Side-chain swaps in a minibinder against the antitoxin HicB

The target is the antitoxin HicB from Acidipropionibacterium, and the sequence used may represent a single domain of it.

Target sequence: MTVHQARTWVDTDGVWTIEVPSLTSPAPDGTSVPATGAATSWSGVESSARDLIAAWIDAEPGDVQVEVHVVVPDIVIELWHEGHDLEEQARRDLDRAARIRRHAASLARDAGYPSGATALALGISQQRVAQLAPGRRGRSGAGG

Starting binder sequence: SEEDMLALVAEYDAKLAAAKKGNIPAVQPVFLEPTKKALKLYNEAKAAGEDLSLYEYELDSFEKKQLQAIRDIKRR

This is the structural model for those sequences.
Amino acid sequence: MTVHQARTWVDTDGVWTIEVPSLTSPAPDGTSVPATGAATSWSGVESSARDLIAAWIDAEPGDVQVEVHVVVPDIVIELWHEGHDLEEQARRDLDRAARIRRHAASLARDAGYPSGATALALGISQQRVAQLAPGRRGRSGAGG
Amino acid sequence: SEEDMLALVAEYDAKLAAAKKGNIPAVQPVFLEPTKKALKLYNEAKAAGEDLSLYEYELDSFEKKQLQAIRDIKRR
Repeated sequence: MTVHQARTWVDTDGVWTIEVPSLTSPAPDGTSVPATGAATSWSGVESSARDLIAAWIDAEPGDVQVEVHVVVPDIVIELWHEGHDLEEQARRDLDRAARIRRHAASLARDAGYPSGATALALGISQQRVAQLAPGRRGRSGAGG
Repeated sequence: SEEDMLALVAEYDAKLAAAKKGNIPAVQPVFLEPTKKALKLYNEAKAAGEDLSLYEYELDSFEKKQLQAIRDIKRR
């Protein structure tokens, strides 16, 4: 069972061009011309590609398997990847910041600052200190 | 207009018939330009609130005629 590869893109007139590179015919100048079709909407692309292939190989559409690949201008792909890379960097920076803040709270608790003093020094609630340094029991200043 | 659409159909039929007579396996390129023009006429008619039945019928007919031409050439 052959799965045919179809390429498609939309022109300014709203027509989706469909190209099946594996199905070719000779042009008068000797070059190979790939099978080319069209659809009037995105939703029609797969069925039009299937019908084109079926006609080309003289088969029933139900016997044809097709995988559609959408072609976009390179700048679209480039911008998408740039945005993705920026998002990944931001996520890594946020994770690092969280780890550094947990470490800071833990260091204060380990140095003997009670949760109240740690919270005041860091400008956060005592509840937040407990979240950042769970299970920590600093040297209590309440020994008095 | 419907008149413009029917003129386009006549142009398409002539081009397709010529491609079939020449036994050109790649009749698909002959199909693309008229389809672009037909879709433009369809969209203009839709924006004008016209009855779209002729345009829808002829657009579907363009594809069916092309697919049949391909099969006819391949079966020779």

The target site has a strand face, including D11, V15 and the stretch from V33 to A38, and a helical face, including S48, D51, L52, A55 and W56. Loops add D13, T40, D58 and A59. The binder, a 76-residue helical protein, meets this site with its second and third helices.

Every structure and binding outcome described here comes from computational prediction, with nothing measured. Each round applies its swaps to the incumbent, the best design so far, and is compared with it. Swaps always refer to binder residues.

Round 1. L67F/R71F changes two residues in helix 3. L67 rests against target D51 and A55, while R71 touches target A55, forms a salt bridge with D58 and hydrogen-bonds to the backbone of A54 and A59. The mutant looks like a large step backward in predicted binding, and no reliable complex emerges. Phenylalanine cannot replace arginine's polar bonds, and two rings may crowd the target helix, but the swaps cannot be judged separately. The starting design remains the incumbent.

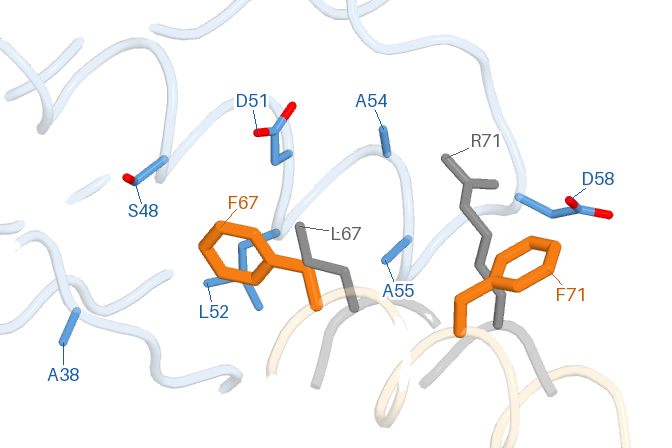
L67F/R71F beside target D51, A55 and D58, with old side chains in gray, new ones in orange and target residues in blue. Each close-up shows one of several predicted models, with close polar atoms joined by dashes; the text goes by what most predictions agree on, which may be fewer bonds.

Round 2. K36L/E63S/R75E replaces three charged residues. K36 pairs with target D11 and lies against D13 and V15, E63 hydrogen-bonds to target S48 near the like-charged D51, and R75 pairs with target D58. Checked in silico, the variant is a major downgrade and is dropped. Its placement on the target is uncertain. Removing one positive charge and reversing another probably suits this acidic site poorly, outweighing any relief of repulsion at position 63.

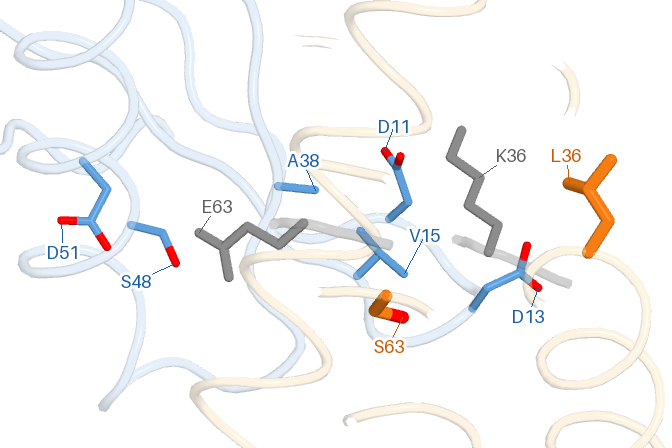
K36L and E63S, overlaid on the incumbent's pose, near target D11, D13, V15, S48 and D51.

Round 3. L32I/I70Y/K74R alters residues that contact target T36 (L32), A55 and W56 (I70), and W56 (K74). With these swaps in place, predicted binding falls sharply, and none is kept. Y70 touches target L52 and W56 and bonds to the T36 backbone, while R74 adds a bond to the W56 backbone. However, I32 loses its contact, position 70 leaves target A55, and binder L39 separates from target V15. The larger tyrosine may shift the helices enough to cost more than the new bonds return.

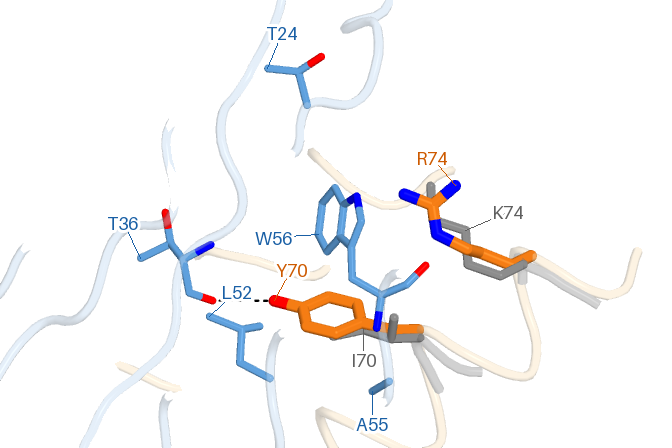
I70Y and K74R with target T36, L52, A55 and W56.

Round 4. In L32V/L59I/Q66L, the original L32 lies against target T36, while L59 and Q66 only graze target T40 and T36, respectively. The predicted effect on binding is neutral, so the incumbent stays. I59 still brushes T40, and neither V32 nor L66 holds a lasting contact. Elsewhere, binder N23 gains a bond to the backbone of target P26, and binder P25 meets target V33. Either the lost contacts matter little or these gains offset them.

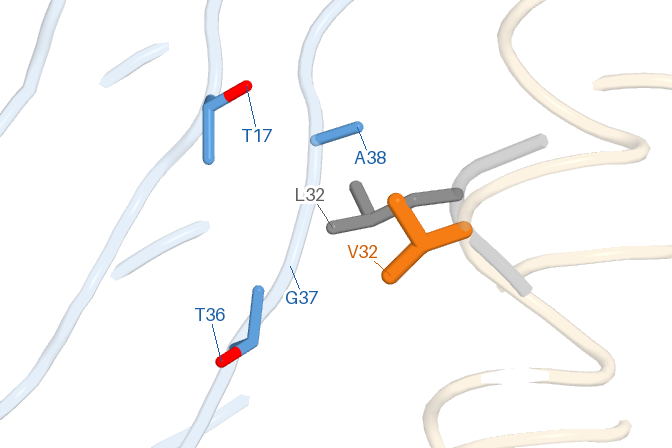
L32V near target T17, T36, G37 and A38.

Round 5. D4E/L32K combines a swap in helix 1, where D4 has no persistent target contact, with another replacement of L32, the neighbor of target T36. The mutant looks like a long step backward in the prediction and is discarded. No dependable binding mode is found. Since D4E is conservative and outside the interface, the likelier cause is a lysine charge confined against the target strand, although it is not tested alone.

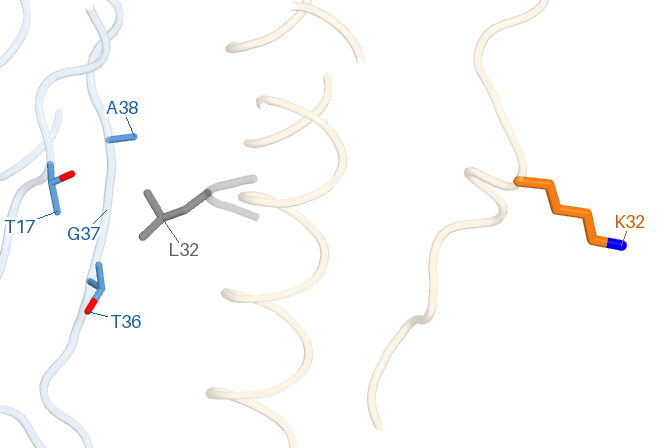
L32K, overlaid on the incumbent's pose, near target T17, T36, G37 and A38.

Round 6. S1G/A48E/Y57F changes the binder's N terminus, helix 2 and helix 3, at positions that make no regular contact with the target. Checked in silico, it looks like an upgrade and becomes the incumbent, carrying all three swaps forward. The new residues do not engage the target either, so their contacts cannot explain the gain. An indirect effect on the binder's fold is possible.

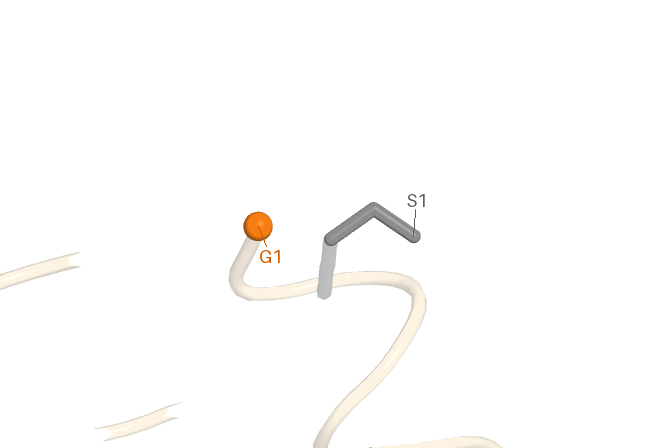
S1G, with no target residue close enough to be drawn.

Round 7. K36N/E63S/K74V replaces K36, which in this incumbent forms salt bridges with both target D11 and D13, along with E63, bonded to target S48, and K74, resting on target W56. With these swaps in place, expected binding drops steeply, and the variant is rejected. The complex can no longer be modelled with confidence. All three replacements are shorter and uncharged, so they plausibly fail to reach or complement their partners. As in round 2, positions 36 and 63 change together, leaving their shares unresolved.

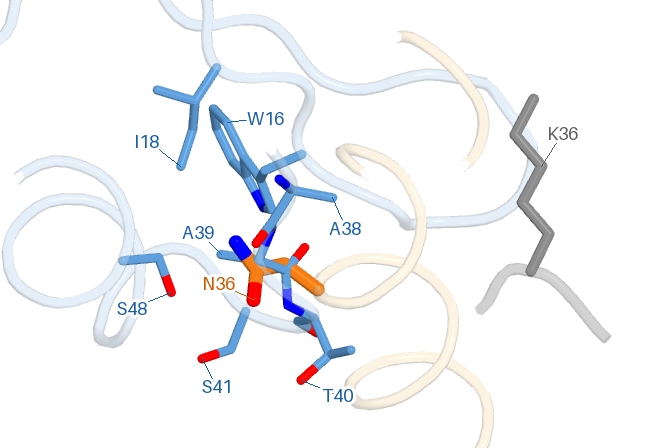
K36N, overlaid on the incumbent's pose, with target W16, I18, A38, T40 and S48 among the residues drawn.

Round 8. L59Y/R71K enlarges a residue that skims target T40 and replaces the arginine that touches target A55, pairs with D58 and bonds to the A59 backbone. The computed effect is strongly unfavorable for binding, and the incumbent stands. Y59 settles against T40, but K71 retains only the A55 contact, and binder K36 loses its bridge to target D13. Lysine keeps the charge yet lacks arginine's reach and its broad hydrogen-bonding head, which may explain the loss. The tyrosine could also contribute.

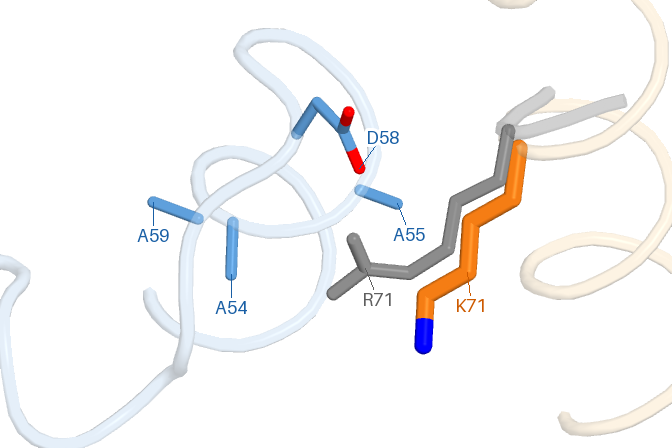
R71K beside target A54, A55, D58 and A59.

Round 9. K36I/R71W puts hydrophobic side chains in place of the lysine paired with target D11 and D13 and the arginine paired with target D58. This mutant looks like a severe setback for predicted binding and is not retained. It yields no trustworthy docked structure. Both acidic patches lose a positive partner at once, and nonpolar groups probably offer little in return beside carboxylates.

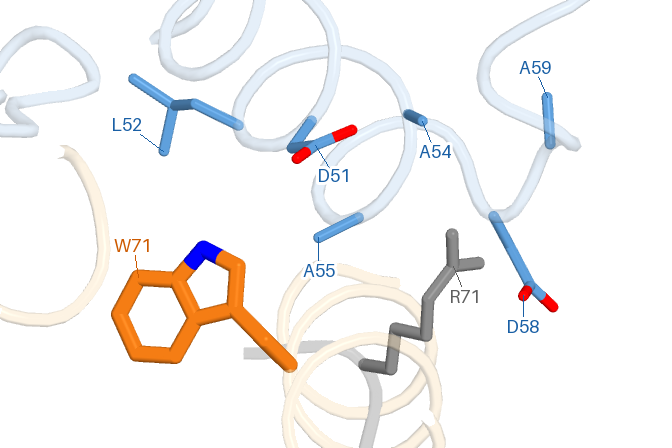
R71W, overlaid on the incumbent's pose, near target D51, A55, D58 and A59.

Round 10. F31L/Q66E acts along the target strand, where F31 covers target G37 and A38 and Q66 lightly touches T36. Checked in silico, the pair is a downgrade and is left behind. L31 makes no sustained contact, and E66 only brushes target T36 and G37. Binder Q28 also loses its bond to the target P34 backbone, and binder I24 moves from target W56 to P28. Glycine and alanine leave a flat surface that a ring probably covers better than leucine, though the added negative charge may also hurt.

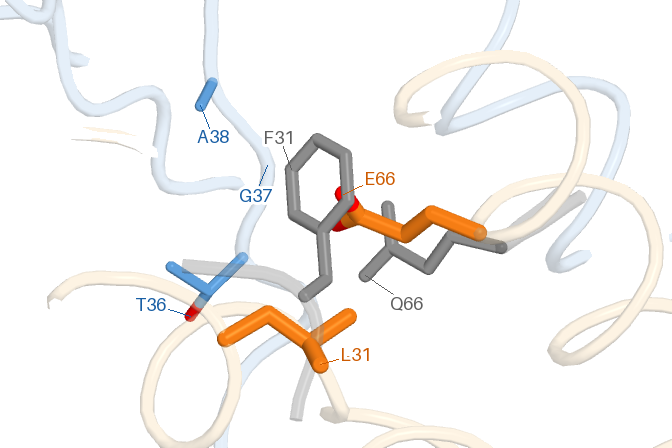
F31L/Q66E against target T36, G37 and A38.

Round 11. L39I/L67Y replaces two leucines: L39 meets target G14, V15 and T40, and L67 meets target D51, L52 and A55. With both swaps in place, predicted binding falls, and the leucines are retained. I39 loses G14. Y67 leaves A55 but keeps D51 and L52, reaches target G37 and S48, and hydrogen-bonds to S48 and the A38 backbone. Extra bonds thus do not guarantee a better design. Burying the hydroxyl may be costly, or the branched isoleucine may fit less well.

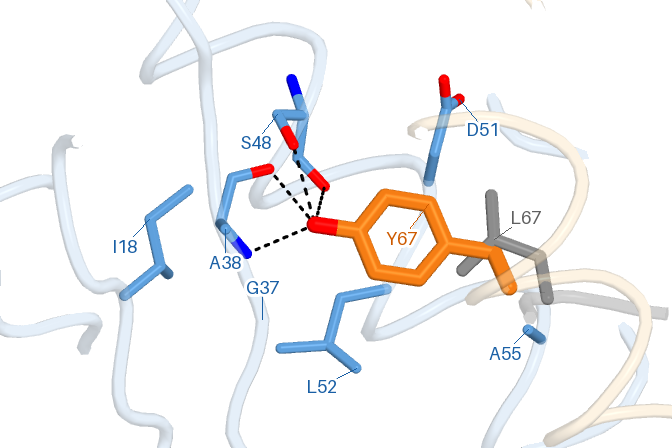
L67Y among target G37, A38, S48, D51, L52 and A55.

Round 12. Q28N/L67N/R71H changes Q28, which bonds to the backbone of target P34 and T36, together with L67 and R71 on the target helix near A55. The predicted effect on binding is highly unfavorable, so the incumbent is unchanged. The binder finds no well-defined position. Asparagine may be too short at 28 and too polar at 67, and the mostly neutral histidine is a doubtful partner for target D58. Any of these could be responsible.

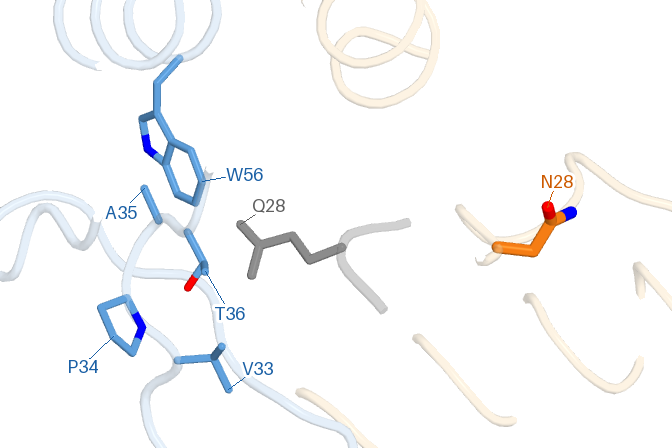
Q28N, overlaid on the incumbent's pose, near target P34, A35, T36 and W56.

Round 13. Q28L/K74R replaces the glutamine bonded to the target P34 and T36 backbone and the lysine lying on target W56. The mutant looks like a step backward in modelled binding and is set aside. L28 gives up the strand and contacts W56 instead, while R74 keeps W56 and bonds to its backbone, as in round 3. Because position 74 loses no contact, the missing glutamine bonds are the more plausible cause: exposed backbone groups need a polar partner, which leucine cannot supply.

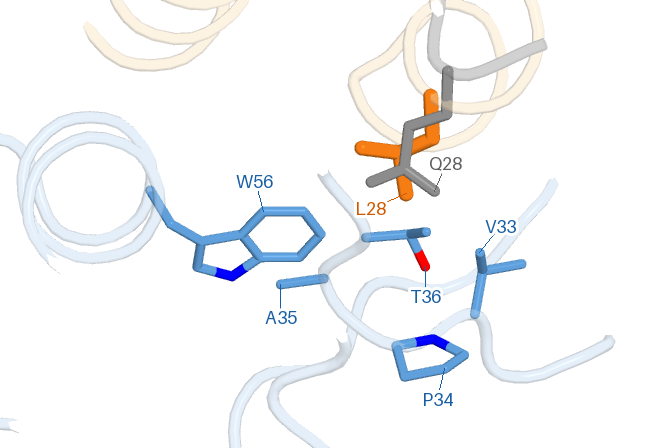
Q28L with target V33, P34, A35, T36 and W56.

Round 14. K36F/L67I exchanges the lysine at target D11, D13 and V15 for a ring, and the leucine at target D51, L52 and A55 for its isomer. Checked in silico, this is a substantial downgrade, and neither swap advances. The prediction settles on no credible arrangement. Every uncharged residue tried at 36 has accompanied such a result, which suggests a need for positive charge, though always alongside other swaps. Isoleucine's branch near the backbone may also disturb the fit at 67.

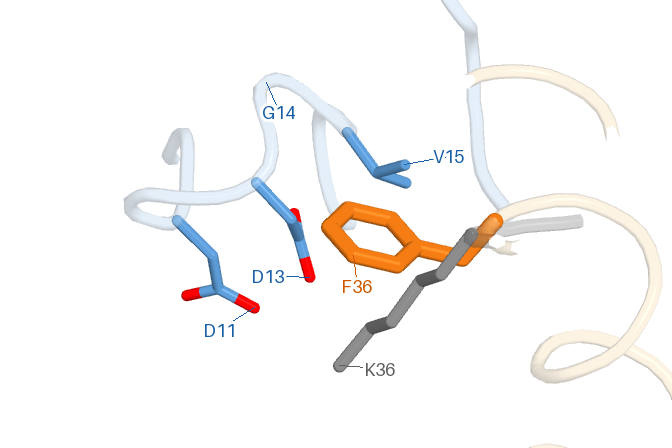
K36F, overlaid on the incumbent's pose, near target D11, D13, G14 and V15.

Round 15. L32W/L67I/R71K enlarges L32, now only loosely touching target T36, G37 and A38, and makes conservative changes to L67 and R71, which flank target A55. With the three in place, computed binding declines greatly, and the incumbent holds. The modelled complex is too uncertain to assign contacts. Tryptophan may be too bulky for position 32, but L67I and R71K have each appeared in another sharply weaker prediction, so chemical similarity may be little protection on this face.

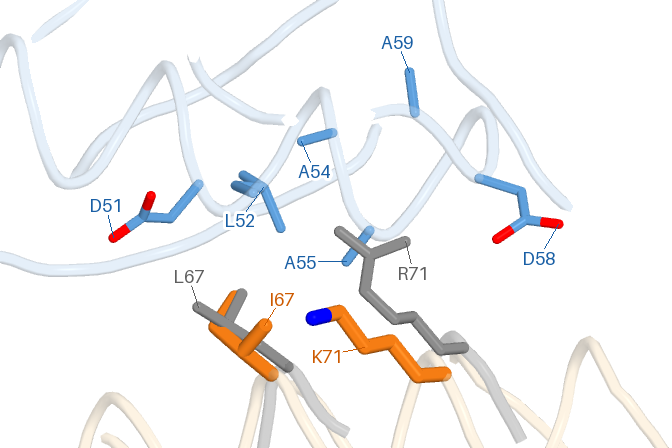
L67I/R71K beside target D51, L52, A55 and D58.

Round 16. K36R/Q66F replaces the lysine that bridges to target D11 and D13 and the glutamine at the fringe of target T36. The predicted effect is favorable for binding, and this variant becomes the incumbent. R36 keeps the D11 salt bridge and the V15 contact, though not the bridge to D13. F66 lies against target G37 and L52, linking the strand and helical faces. The ring probably fills space that glutamine, leucine and glutamate do not, while arginine preserves the positive charge. Credit belongs to the pair, since neither is tested alone.

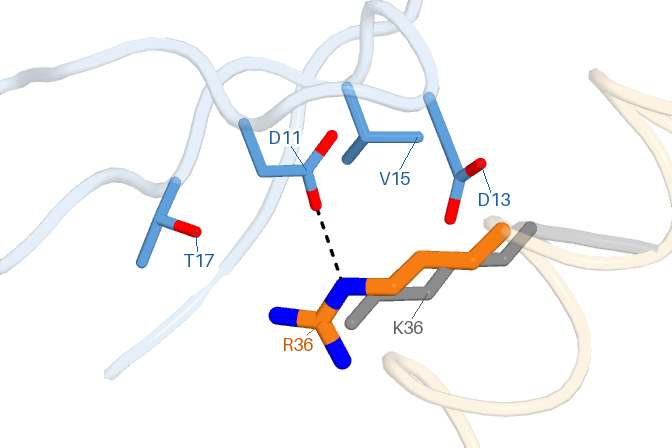
K36R with target D11, D13, V15 and T17.

Round 17. A18E/A38Q/L59Y changes two binder alanines with no stable target contact, plus L59 at the edge of target T40. The mutant looks like a large step backward in predicted binding and is dropped. No convincing complex forms in the model, and the original contacts offer little explanation. L59Y also appears in round 8, so tyrosine may be too large there. Alternatively, the longer replacements for alanine may disturb the binder's own core.

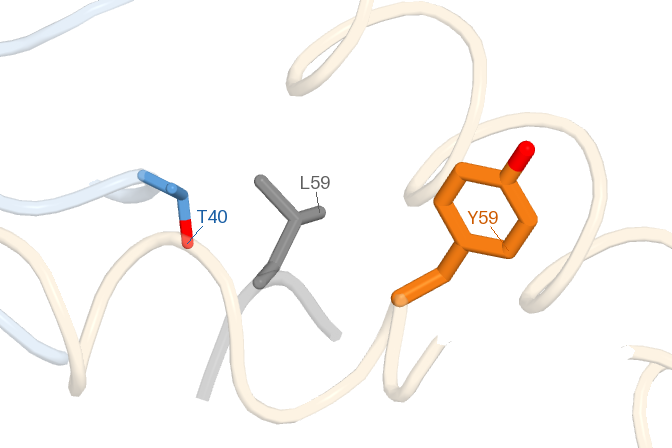
L59Y, overlaid on the incumbent's pose, beside target T40.

Round 18. E3K/A10K adds positive charge to helix 1, at positions that do not engage the target. Checked in silico, it looks like a wash, and the incumbent is kept. Neither lysine forms a lasting contact, although binder R36 now touches target D13. Positive charge appears to help little when it has no acidic partner within reach.

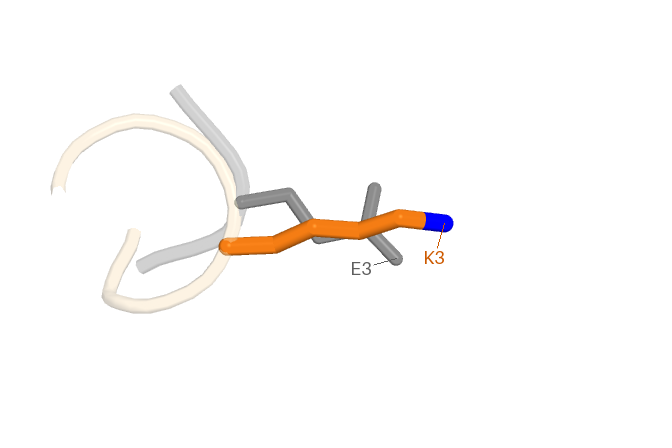
E3K, with no target residue close enough to be drawn.

Round 19. L39T/K74Y replaces the leucine against target G14, V15 and T40 and the lysine against target W56. With these swaps in place, predicted binding falls, and they are not adopted. T39 retains only V15, and Y74 makes just glancing contact with W56. Binder N23 loses its bond to the target P26 backbone, while binder I24 gains target S25. Threonine is probably too small to fill leucine's place, and a rigid ring may follow the tryptophan surface less readily than lysine's flexible chain.

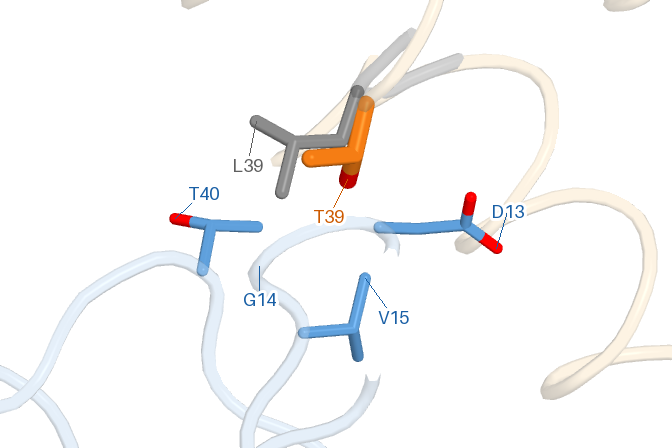
L39T near target D13, G14, V15 and T40.

The best design overall is that of round 16, which differs from the start by S1G/K36R/A48E/Y57F/Q66F. Its predicted binding is far better than the starting design's, and its interface is modelled with confidence.

Final binder sequence: GEEDMLALVAEYDAKLAAAKKGNIPAVQPVFLEPTRKALKLYNEAKAEGEDLSLYEFELDSFEKKFLQAIRDIKRR

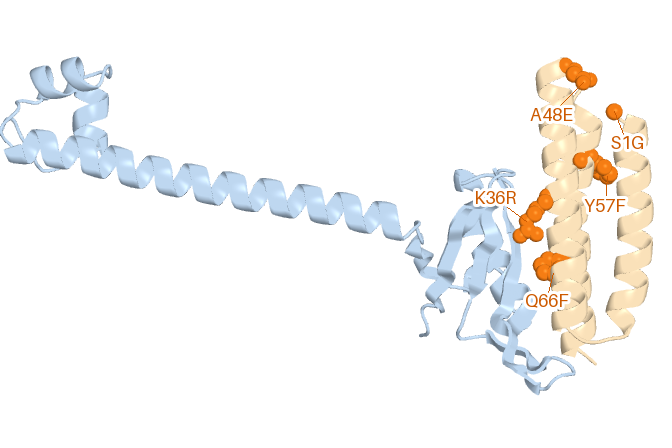
The whole final complex, with the target in pale blue, the binder in pale orange and side chains that differ from the start as orange spheres.

The predictions favor a binder with a nonpolar center and well-placed positive charges around it, although grouped swaps make each positional preference an inference. Position 36 suits arginine or lysine opposite target D11, and arginines at 71 and 75 pair with target D58. In the center, phenylalanines at 31 and 66 cover target G37 and its surroundings, L67 and I70 fit the target helix around A55, and L39 fills the space by target G14, V15 and T40.

Along the target strands, the favored design keeps Q28 bonded to the P34 and T36 backbone, with binder N23 and P25 contacting the stretch around target P26. Binder I24, I70 and K74 surround target W56. Binder E63 bonds to target S48, and no variant shows a benefit from removing it, despite the nearby D51.

The predictions argue against uncharged residues at 36, replacing R71 even with lysine, and trading away the leucines at 39 and 67 or the phenylalanine at 31. Variants with lysine or tryptophan at 32, or tyrosine at 59 or 70, also fare poorly. Added bulk or hydrogen bonds look most promising where they leave the existing salt bridges and close-fitting contacts largely intact.